# Designing a Helical Binder for a PadR-Family Protein: Questions and Answers

Q: What chemical problem does this site pose?

A: The target is the N-terminal domain-containing PadR transcription regulator from an unclassified member of Theionarchaea. Its binding site mixes oily and aromatic helix surface with both positive and negative charges. A binder has to cover the first without leaving the second unanswered. The starting minibinder offers two helices joined by a loop.

Q: How far can the answers below be trusted?

A: Every structure and every effect here is a model's prediction, and no experiment has checked any of them.

Target sequence: MDKISERMLITIYGLGIKEEKRPSVDRIPPHCSSSGLKAIFSDIPKTTFYRKLNKLEKDKYILIKKKKRLSRYYEIINGQKIVIPSKYSQSREVKLTEKGKEIVSGLLISEFLTNIDVYFGKKRKRILFIDAVEYIRTHYQVEIHTALFHLWHHIWKRNLPIDLRDLGERITKER

Starting binder, the first parent sequence: MSELYKKVEELFEKFLEFLYLITYFIDNPEINPEEYEEFEKLFKEIEELFDELMELKKKKKKKK

Folding the sequences together gives this model.
Amino acid sequence: MDKISERMLITIYGLGIKEEKRPSVDRIPPHCSSSGLKAIFSDIPKTTFYRKLNKLEKDKYILIKKKKRLSRYYEIINGQKIVIPSKYSQSREVKLTEKGKEIVSGLLISEFLTNIDVYFGKKRKRILFIDAVEYIRTHYQVEIHTALFHLWHHIWKRNLPIDLRDLGERITKER
Amino acid sequence: MSELYKKVEELFEKFLEFLYLITYFIDNPEINPEEYEEFEKLFKEIEELFDELMELKKKKKKKK
């Protein structure tokens, strides 16, 4: 399974958890739909995205169901948030199968307990992901969720070595 | 072993909730106090899970 497909499964998992715990009742039109997923993966060409999505369904990692949804979004008008309802639209809701959940469980363990390449200035080291998080937390006194976010976001989007000192300094400047 | 993996899964689930809430907050900057409290509760849960994960890692390293 390629990296894009793995990211798609992890994203579907996360959106499914949010829908289950915090249903989109009044504020967020968050649903795990094919169009919502495409928006998250906007850097991927439409044809490539849907080809991978359909392959995940064919291989039984996901289930796609038609669902009617009231489309909503928010606009700021004169400093006020106005909910602008649109008409009902057909939505293709995407959910993980049991097979898909098993793959994501393995990916979670792999992502958090794997080694990553990092830099400390010019010195390159290979350390455990969670040790990199602890380094940022302790050396720059950054909260865990912030350290996790910046490291995960950088690695997830780029898959490149990261300079931990440079990252830690940037995080502290933004405070 | 399964204890470590279970803790990783718990941490990741909470982290994904956080990522989703950040996306919501960027799109809806005027968030009410109950939603703010939900953020702070989530931050605390992530910290606790991470600390527990690191303790489990230390115990496993010592036994080896």

## Phenylalanine 18 to tyrosine, tyrosine 20 to tryptophan, phenylalanine 43 to isoleucine

Q: Two of these swaps sit on helix 1 and the third on helix 2. What does the triple mutant do?

A: It is predicted to bind more tightly, and all three swaps are carried forward. Tyr18 still rests on the target's His145 and Phe149, and Ile43 still meets His145. Trp20 keeps the target's Leu15 and Lys18 but loses Ile28. Contacts this similar don't explain the gain or show which swap matters.

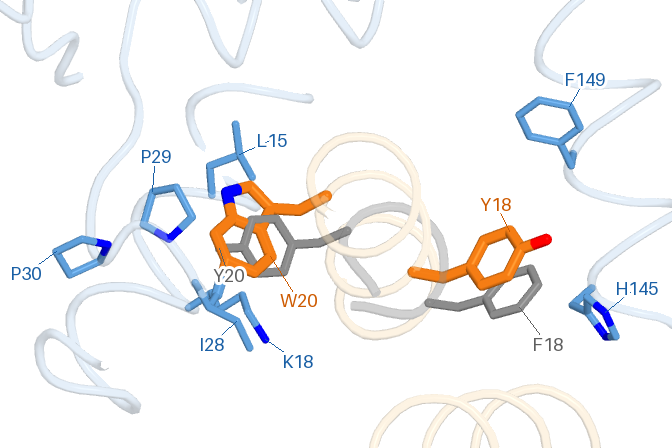
Binder tyrosine 20 to tryptophan and phenylalanine 18 to tyrosine, old side chains gray and new ones orange, near target residues in blue including Leu15, Lys18, His145 and Phe149. Each close-up shows one of several predicted models, with close polar atoms joined by dashes; the text follows the consensus of the predictions, so the two can differ.

## Leucine 21 to phenylalanine, glutamate 30 to lysine

Q: Can helix 1 take a larger ring at 21 while the loop reverses its charge at 30?

A: This mutant is predicted to be tolerated, with affinity about unchanged, so the parent sequence stays. Leu21 has no steady partner, and Phe21 only grazes the target's Lys18. Lys30 loses a backbone hydrogen bond to the target's Arg27, and Ile22 lets go of Phe149. Perhaps none of these contacts carries much weight.

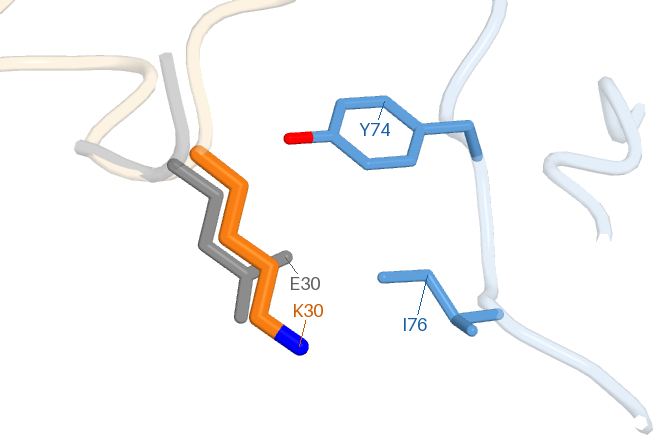
Binder glutamate 30 to lysine, with target Tyr74 and Ile76.

## Glutamate 47 to aspartate

Q: On helix 2, does a shorter acid serve as well?

A: By the model, this mutant is about as likely to bind as its parent, which remains in place. Glu47 forms a salt bridge with the target's Arg137; Asp47 does not, though it still touches Ile144. The shorter side chain may fall short of the arginine, but the bridge appears dispensable here.

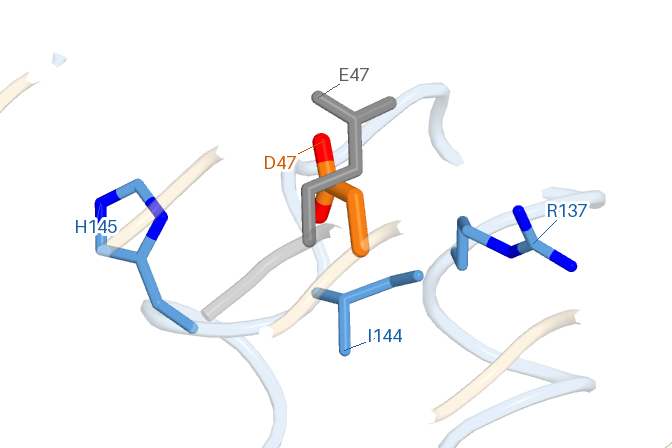
Binder glutamate 47 to aspartate, with target Arg137, Ile144 and His145.

## Leucine 21 to alanine, leucine 53 to methionine, lysine 57 to arginine

Q: What follows from trimming helix 1 at 21 and making two conservative swaps on helix 2?

A: Predicted affinity holds steady, and the parent sequence is kept. Position 21 has no steady contact before or after. Met53 covers the target's Ile130 as Leu53 did, and Arg57 keeps both Leu128 and the salt bridge with Asp131. Like replaces like, which probably explains the flat result.

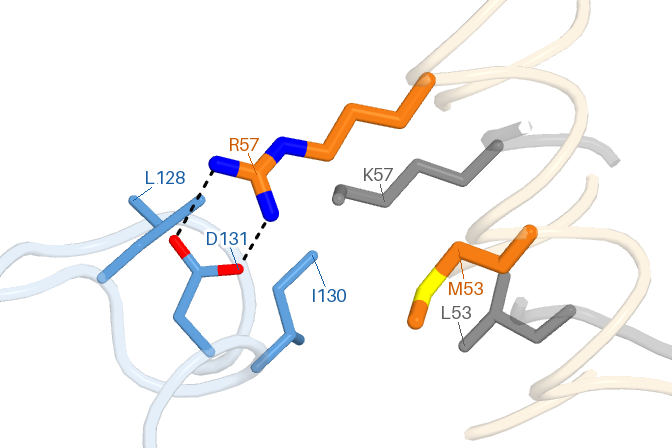
Binder lysine 57 to arginine and leucine 53 to methionine, with target Leu128, Ile130 and Asp131.

## Leucine 11 to tryptophan, aspartate 51 to valine

Q: How does the complex respond to a bulkier residue on helix 1 and a lost charge on helix 2?

A: The pair is predicted to be badly damaging, and neither swap is kept. In the parent, Leu11 lies against the target's Phe112 and Asp51 pairs with Arg137. The model cannot place the mutant reliably, so its new contacts are unknown. Tryptophan's bulk or the missing negative charge could be at fault; the pair does not say which.

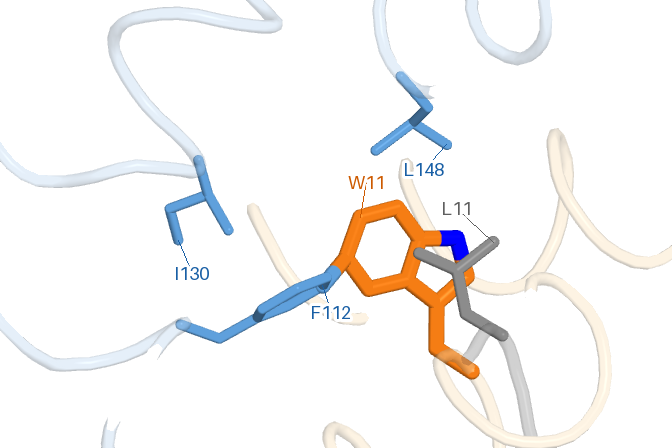
Binder leucine 11 to tryptophan, with target Phe112, Ile130 and Leu148.

## Phenylalanine 15 to glycine, leucine 53 to methionine

Q: What if helix 1 loses the whole side chain at 15, while helix 2 again receives methionine at 53?

A: This mutant is far less likely to bind, by the model, and the parent sequence stands. Phe15 sits among the target's Leu148, Phe149 and Trp152, and no dependable pose remains after the change. Methionine 53 was tolerated in an earlier mutant, so suspicion falls on losing the aromatic side chain.

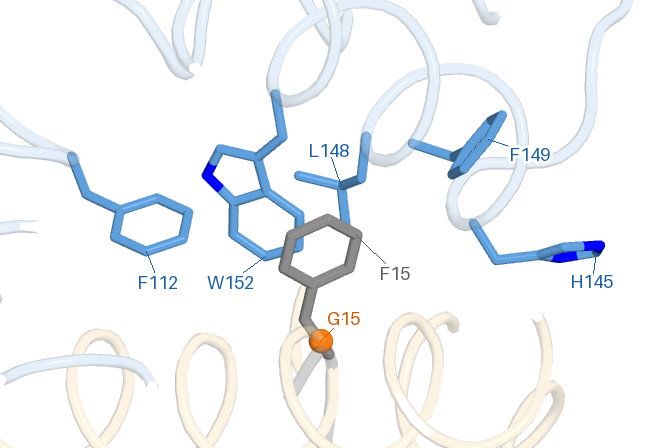
Binder phenylalanine 15 to glycine, with target Phe112, His145, Leu148, Phe149 and Trp152.

## Phenylalanine 15 to leucine, lysine 57 to leucine

Q: Would an oily but non-aromatic residue do at 15, alongside an uncharged one at 57 on helix 2?

A: The double mutant is expected to reduce affinity severely, so both swaps are dropped. Again the model offers no reliable pose. Phe15 loses its ring, and Lys57 loses the charge that pairs with the target's Asp131. Either loss could matter, and this mutant cannot separate them.

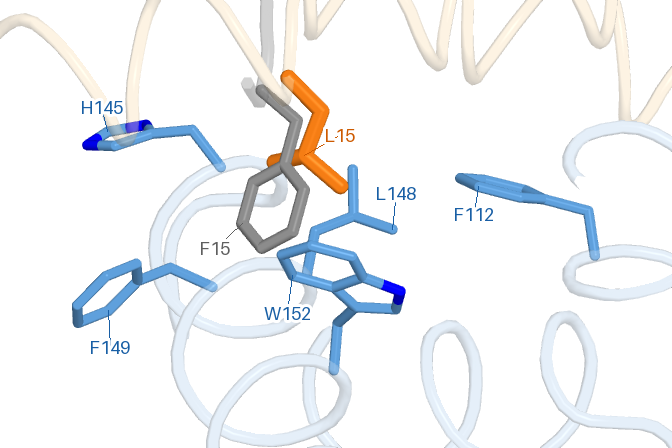
Binder phenylalanine 15 to leucine, with target Phe112, His145, Leu148, Phe149 and Trp152.

## Isoleucine 22 to lysine

Q: Can helix 1 carry a charge at 22?

A: Yes, it is predicted to be tolerated, with no real change in affinity and no change of parent. Both Ile22 and Lys22 lie against the target's Phe149. The carbon chain of lysine can probably stand in for isoleucine there.

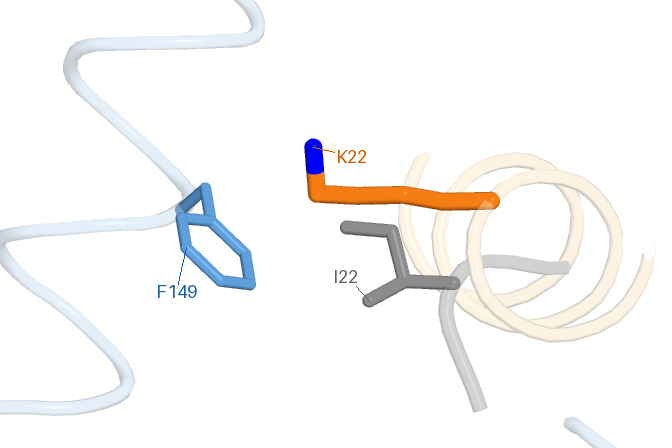
Binder isoleucine 22 to lysine, with target Phe149.

## Tyrosine 18 to glutamine, isoleucine 22 to methionine

Q: What happens when helix 1 gives up its ring at 18 and takes methionine at 22?

A: The mutant is predicted to bind more weakly, and the parent sequence is retained. Tyr18 touches the target's His145 and Phe149. Gln18 keeps His145, adding a side-chain hydrogen bond to its backbone, but loses Phe149. Met22 loses Phe149 too, and Phe12 leaves Ile10. The new hydrogen bond may not repay the lost aromatic contact, though the swaps were made together.

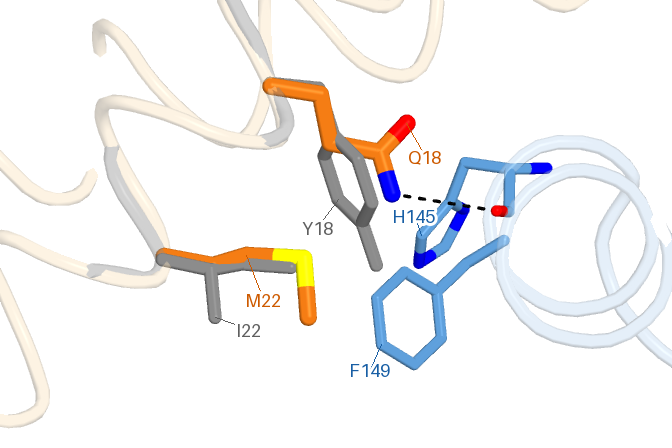
Binder tyrosine 18 to glutamine and isoleucine 22 to methionine, with target His145 and Phe149.

## Tyrosine 5 to glutamate, aspartate 27 to glutamate

Q: Near the start of helix 1 an acid replaces a ring, and near its end a longer acid replaces a shorter one. With what effect?

A: Together they are expected to enhance affinity, and both join the parent sequence. Tyr5 covers the target's Ile109 and Leu113, while Glu5 keeps only Ile109. Asp27 has no steady contact, whereas Glu27 reaches the target's Ile28. The longer side chain may help, but the contacts do not settle which swap earns the gain.

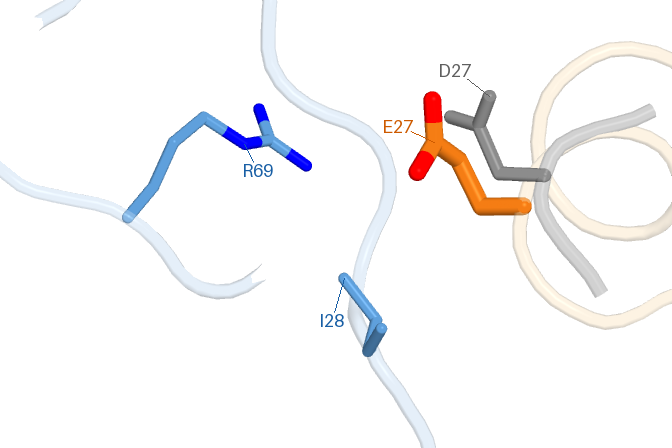
Binder aspartate 27 to glutamate, with target Ile28 and Arg69.

## Leucine 16 to aspartate, glutamate 17 to leucine, glutamate 38 to glutamine

Q: What if an oily residue and an acid trade character on helix 1, while helix 2 loses a charge?

A: Predicted affinity is much lower, and the parent sequence is unchanged. Leu16 rests on the target's Tyr13 and Gly14, Glu17 on Lys18, and Glu38 forms salt bridges with Lys18 and Arg22. The replacements make only glancing contacts, and the whole binder shifts. Losing acids that face basic residues plausibly hurts, as may placing a charge at 16.

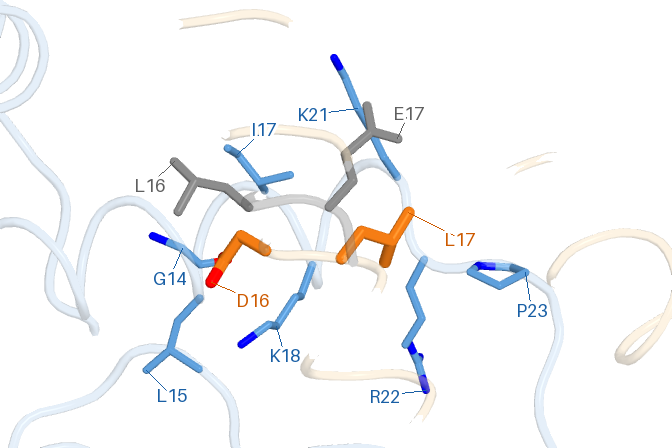
Binder leucine 16 to aspartate and glutamate 17 to leucine, with target residues including Gly14, Leu15, Lys18 and Arg22.

## Glutamate 17 to glutamine, glutamate 30 to valine, asparagine 32 to aspartate

Q: Does it pay to remove acids at 17 on helix 1 and 30 in the loop, while adding one at 32 in the loop?

A: No: the triple mutant is less likely to bind, by the model, and is set aside. Gln17 trades the target's Lys18 for Ile17. Val30 moves its backbone hydrogen bond from Arg27 to Lys81 and touches Ile76. Asp32 gains a salt bridge with Arg27, yet Asn28 loses its hydrogen bond to the backbone of Ile28. One new charge pair evidently does not offset the rest, and no single swap can be blamed.

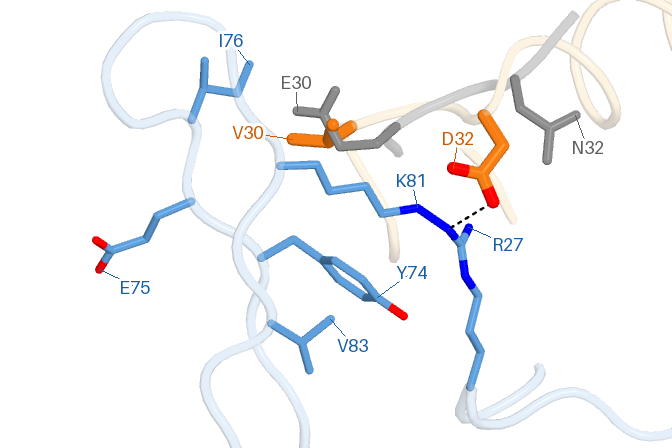
Binder glutamate 30 to valine and asparagine 32 to aspartate, with target residues including Arg27, Tyr74, Ile76 and Lys81.

## Leucine 16 to isoleucine, phenylalanine 50 to valine

Q: Are these two oily-for-oily swaps, one on each helix, harmless?

A: They are predicted to be strongly damaging, so the parent sequence holds. Leu16 touches the target's Tyr13 and Gly14. Phe50 spans Ile130, Val133, Glu134, Arg137 and Ile144. The mutant has no trustworthy pose. Valine is much smaller than phenylalanine and probably cannot cover so many partners, but the share due to position 16 is unknown.

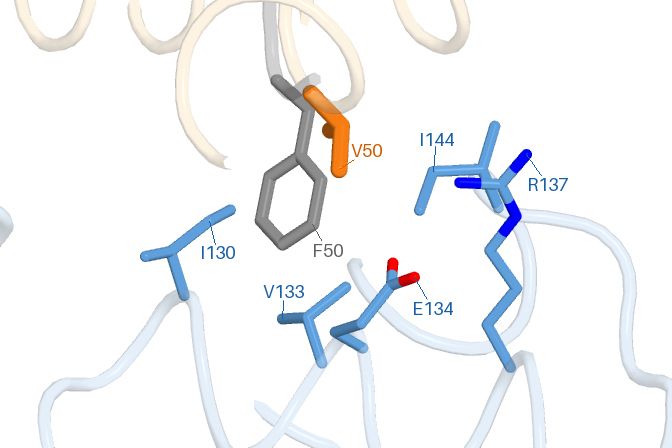
Binder phenylalanine 50 to valine, with target Ile130, Val133, Glu134, Arg137 and Ile144.

## Leucine 16 to lysine, leucine 21 to glutamate, methionine 54 to isoleucine

Q: How do two new charges on helix 1 and a branched residue on helix 2 fare?

A: The mutant is expected to bind far more weakly, and nothing is carried forward. Lys16 still lies on the target's Tyr13 and Gly14, but Ile54 loses Glu134 and only grazes Ile130. Phe12 and Trp20 also shed contacts. A charge at 16 may suit its oily surroundings poorly, though the three swaps cannot be separated.

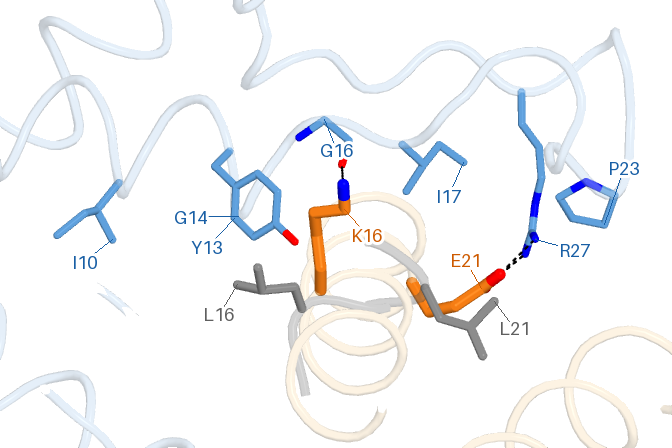
Binder leucine 16 to lysine and leucine 21 to glutamate, with target residues including Ile10, Tyr13, Gly14 and Ile17.

## Glutamate 13 to isoleucine, isoleucine 43 to tyrosine

Q: What comes of an oily residue at 13 on helix 1 and a ring at 43 on helix 2?

A: A large drop in predicted affinity, leaving the parent sequence in place. Ile13 settles on the target's Ile17, and Tyr43 still meets His145, yet the binder shifts. Leu16 loses Tyr13, Trp20 loses Lys18, and the binder's Lys14 nears the target's Lys18. That like-charge approach may add to the harm; the cause of the shift is unclear.

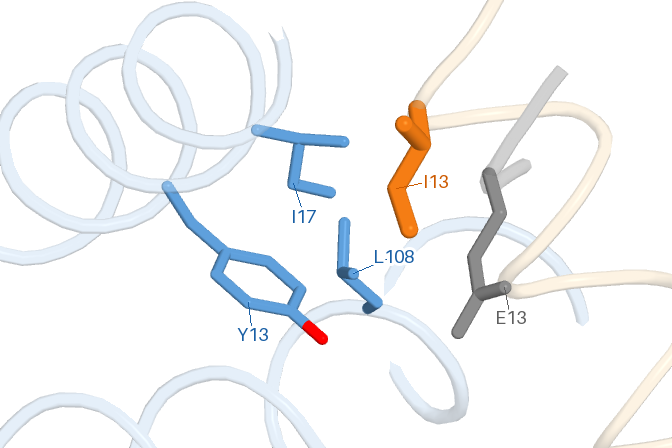
Binder glutamate 13 to isoleucine, with target Tyr13, Ile17 and Leu108.

## Glutamate 30 to aspartate

Q: Does the loop acid at 30 need its full length?

A: Apparently not: the mutant is predicted to be neutral, and the parent sequence remains. Asp30 drops the target's Val83 but keeps the backbone hydrogen bond to Arg27. The shorter side chain probably costs the Val83 contact, which seems to matter little.

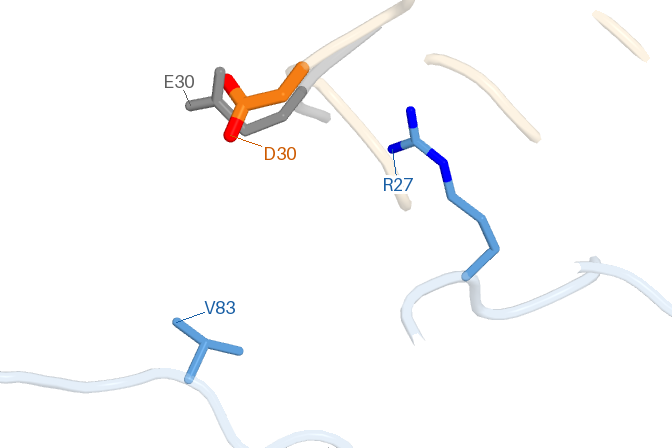
Binder glutamate 30 to aspartate, with target Arg27 and Val83.

## Glutamate 27 to aspartate, glutamate 35 to glycine, glutamate 47 to aspartate

Q: What if acids are shortened at 27 on helix 1 and 47 on helix 2, and one is removed at 35 on helix 2?

A: Predicted affinity is lower, so all three swaps are discarded. Asp27 gives up the target's Ile28, and Gly35 abandons a salt bridge with Arg27. Asp47 touches Ile144, and the same swap was neutral alone in an earlier parent. Losing the charge at 35 is a reasonable suspect, but position 27 is not cleared.

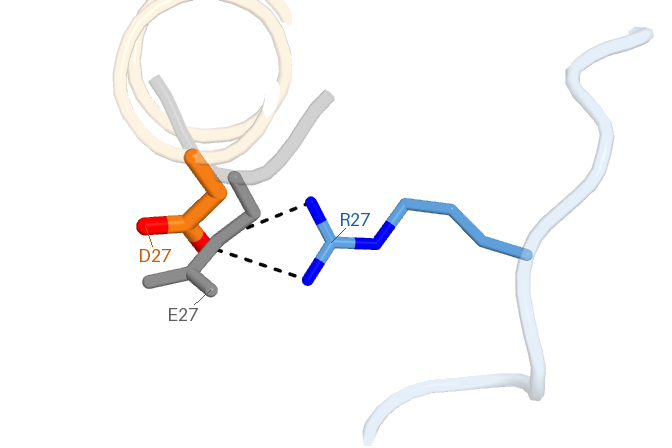
Binder glutamate 27 to aspartate, with target Arg27.

## Phenylalanine 12 to alanine

Q: Can helix 1 do without the large ring at 12?

A: It can: this swap is predicted to be advantageous, and it enters the parent sequence. Phe12 spans the target's Ile10, Leu108, Glu111, Phe112 and Trp152; Ala12 keeps only Leu108 and Phe112. Meanwhile Glu9 gains a hydrogen bond to Ser105 and a contact with Ile109, and Leu16 reaches Leu108. The smaller side chain may give its neighbors room.

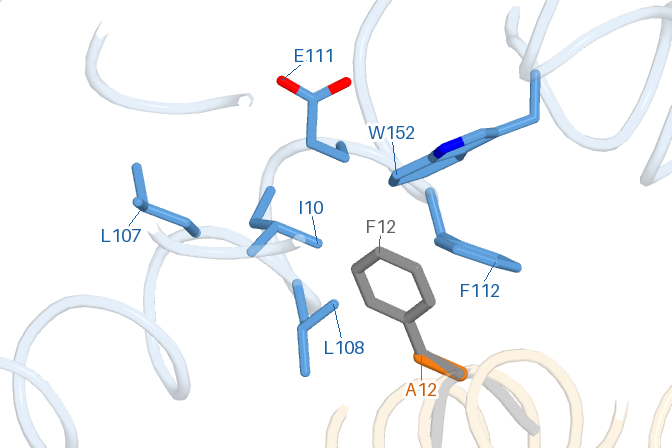
Binder phenylalanine 12 to alanine, with target residues including Ile10, Leu108, Glu111, Phe112 and Trp152.

## The best design

Q: Which sequence finishes ahead?

A: The alanine 12 mutant does. It also carries Glu5, Tyr18, Trp20, Glu27 and Ile43, and its predicted affinity is far higher than the starting binder's.

Final sequence: MSELEKKVEELAEKFLEYLWLITYFIENPEINPEEYEEFEKLIKEIEELFDELMELKKKKKKKK

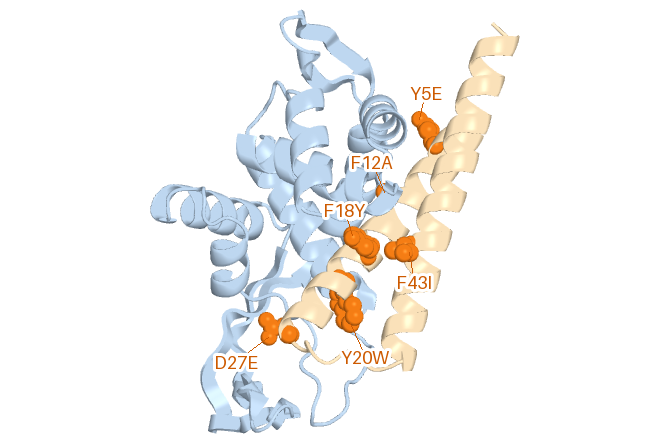
The whole final complex, target pale blue and binder pale orange, with side chains that differ from the start as orange spheres.

## What this target wants from a binder

Q: Which positions carry the interface, and what does each need?

A: The predictions favor an oily face on helix 1. Phe15 sits among Leu148, Phe149 and Trp152 of the target, and both mutants that replace it fare far worse, though each has a second swap. Leucine is the safe choice at 16: aspartate, isoleucine and lysine all appear in heavily damaged mutants, never alone. Tyr18 and Trp20 belong to a favorable trio, and Phe50 on helix 2 covers a broad oily patch.

Charges should answer charges. Glu35 and Glu38 face the target's basic Arg27 and Lys18, Asp51 faces Arg137, and Lys57 faces Asp131, where arginine also serves.

Q: What should be avoided, and where is there freedom?

A: Avoid stripping several acids at once, or shrinking the large rings at 15 and 50. Bigger is not always better, though: at 12, alanine alone is predicted to beat phenylalanine. Lysine at 22 and aspartate at 30 or 47 are tolerated as single swaps, so those places offer room for other design needs.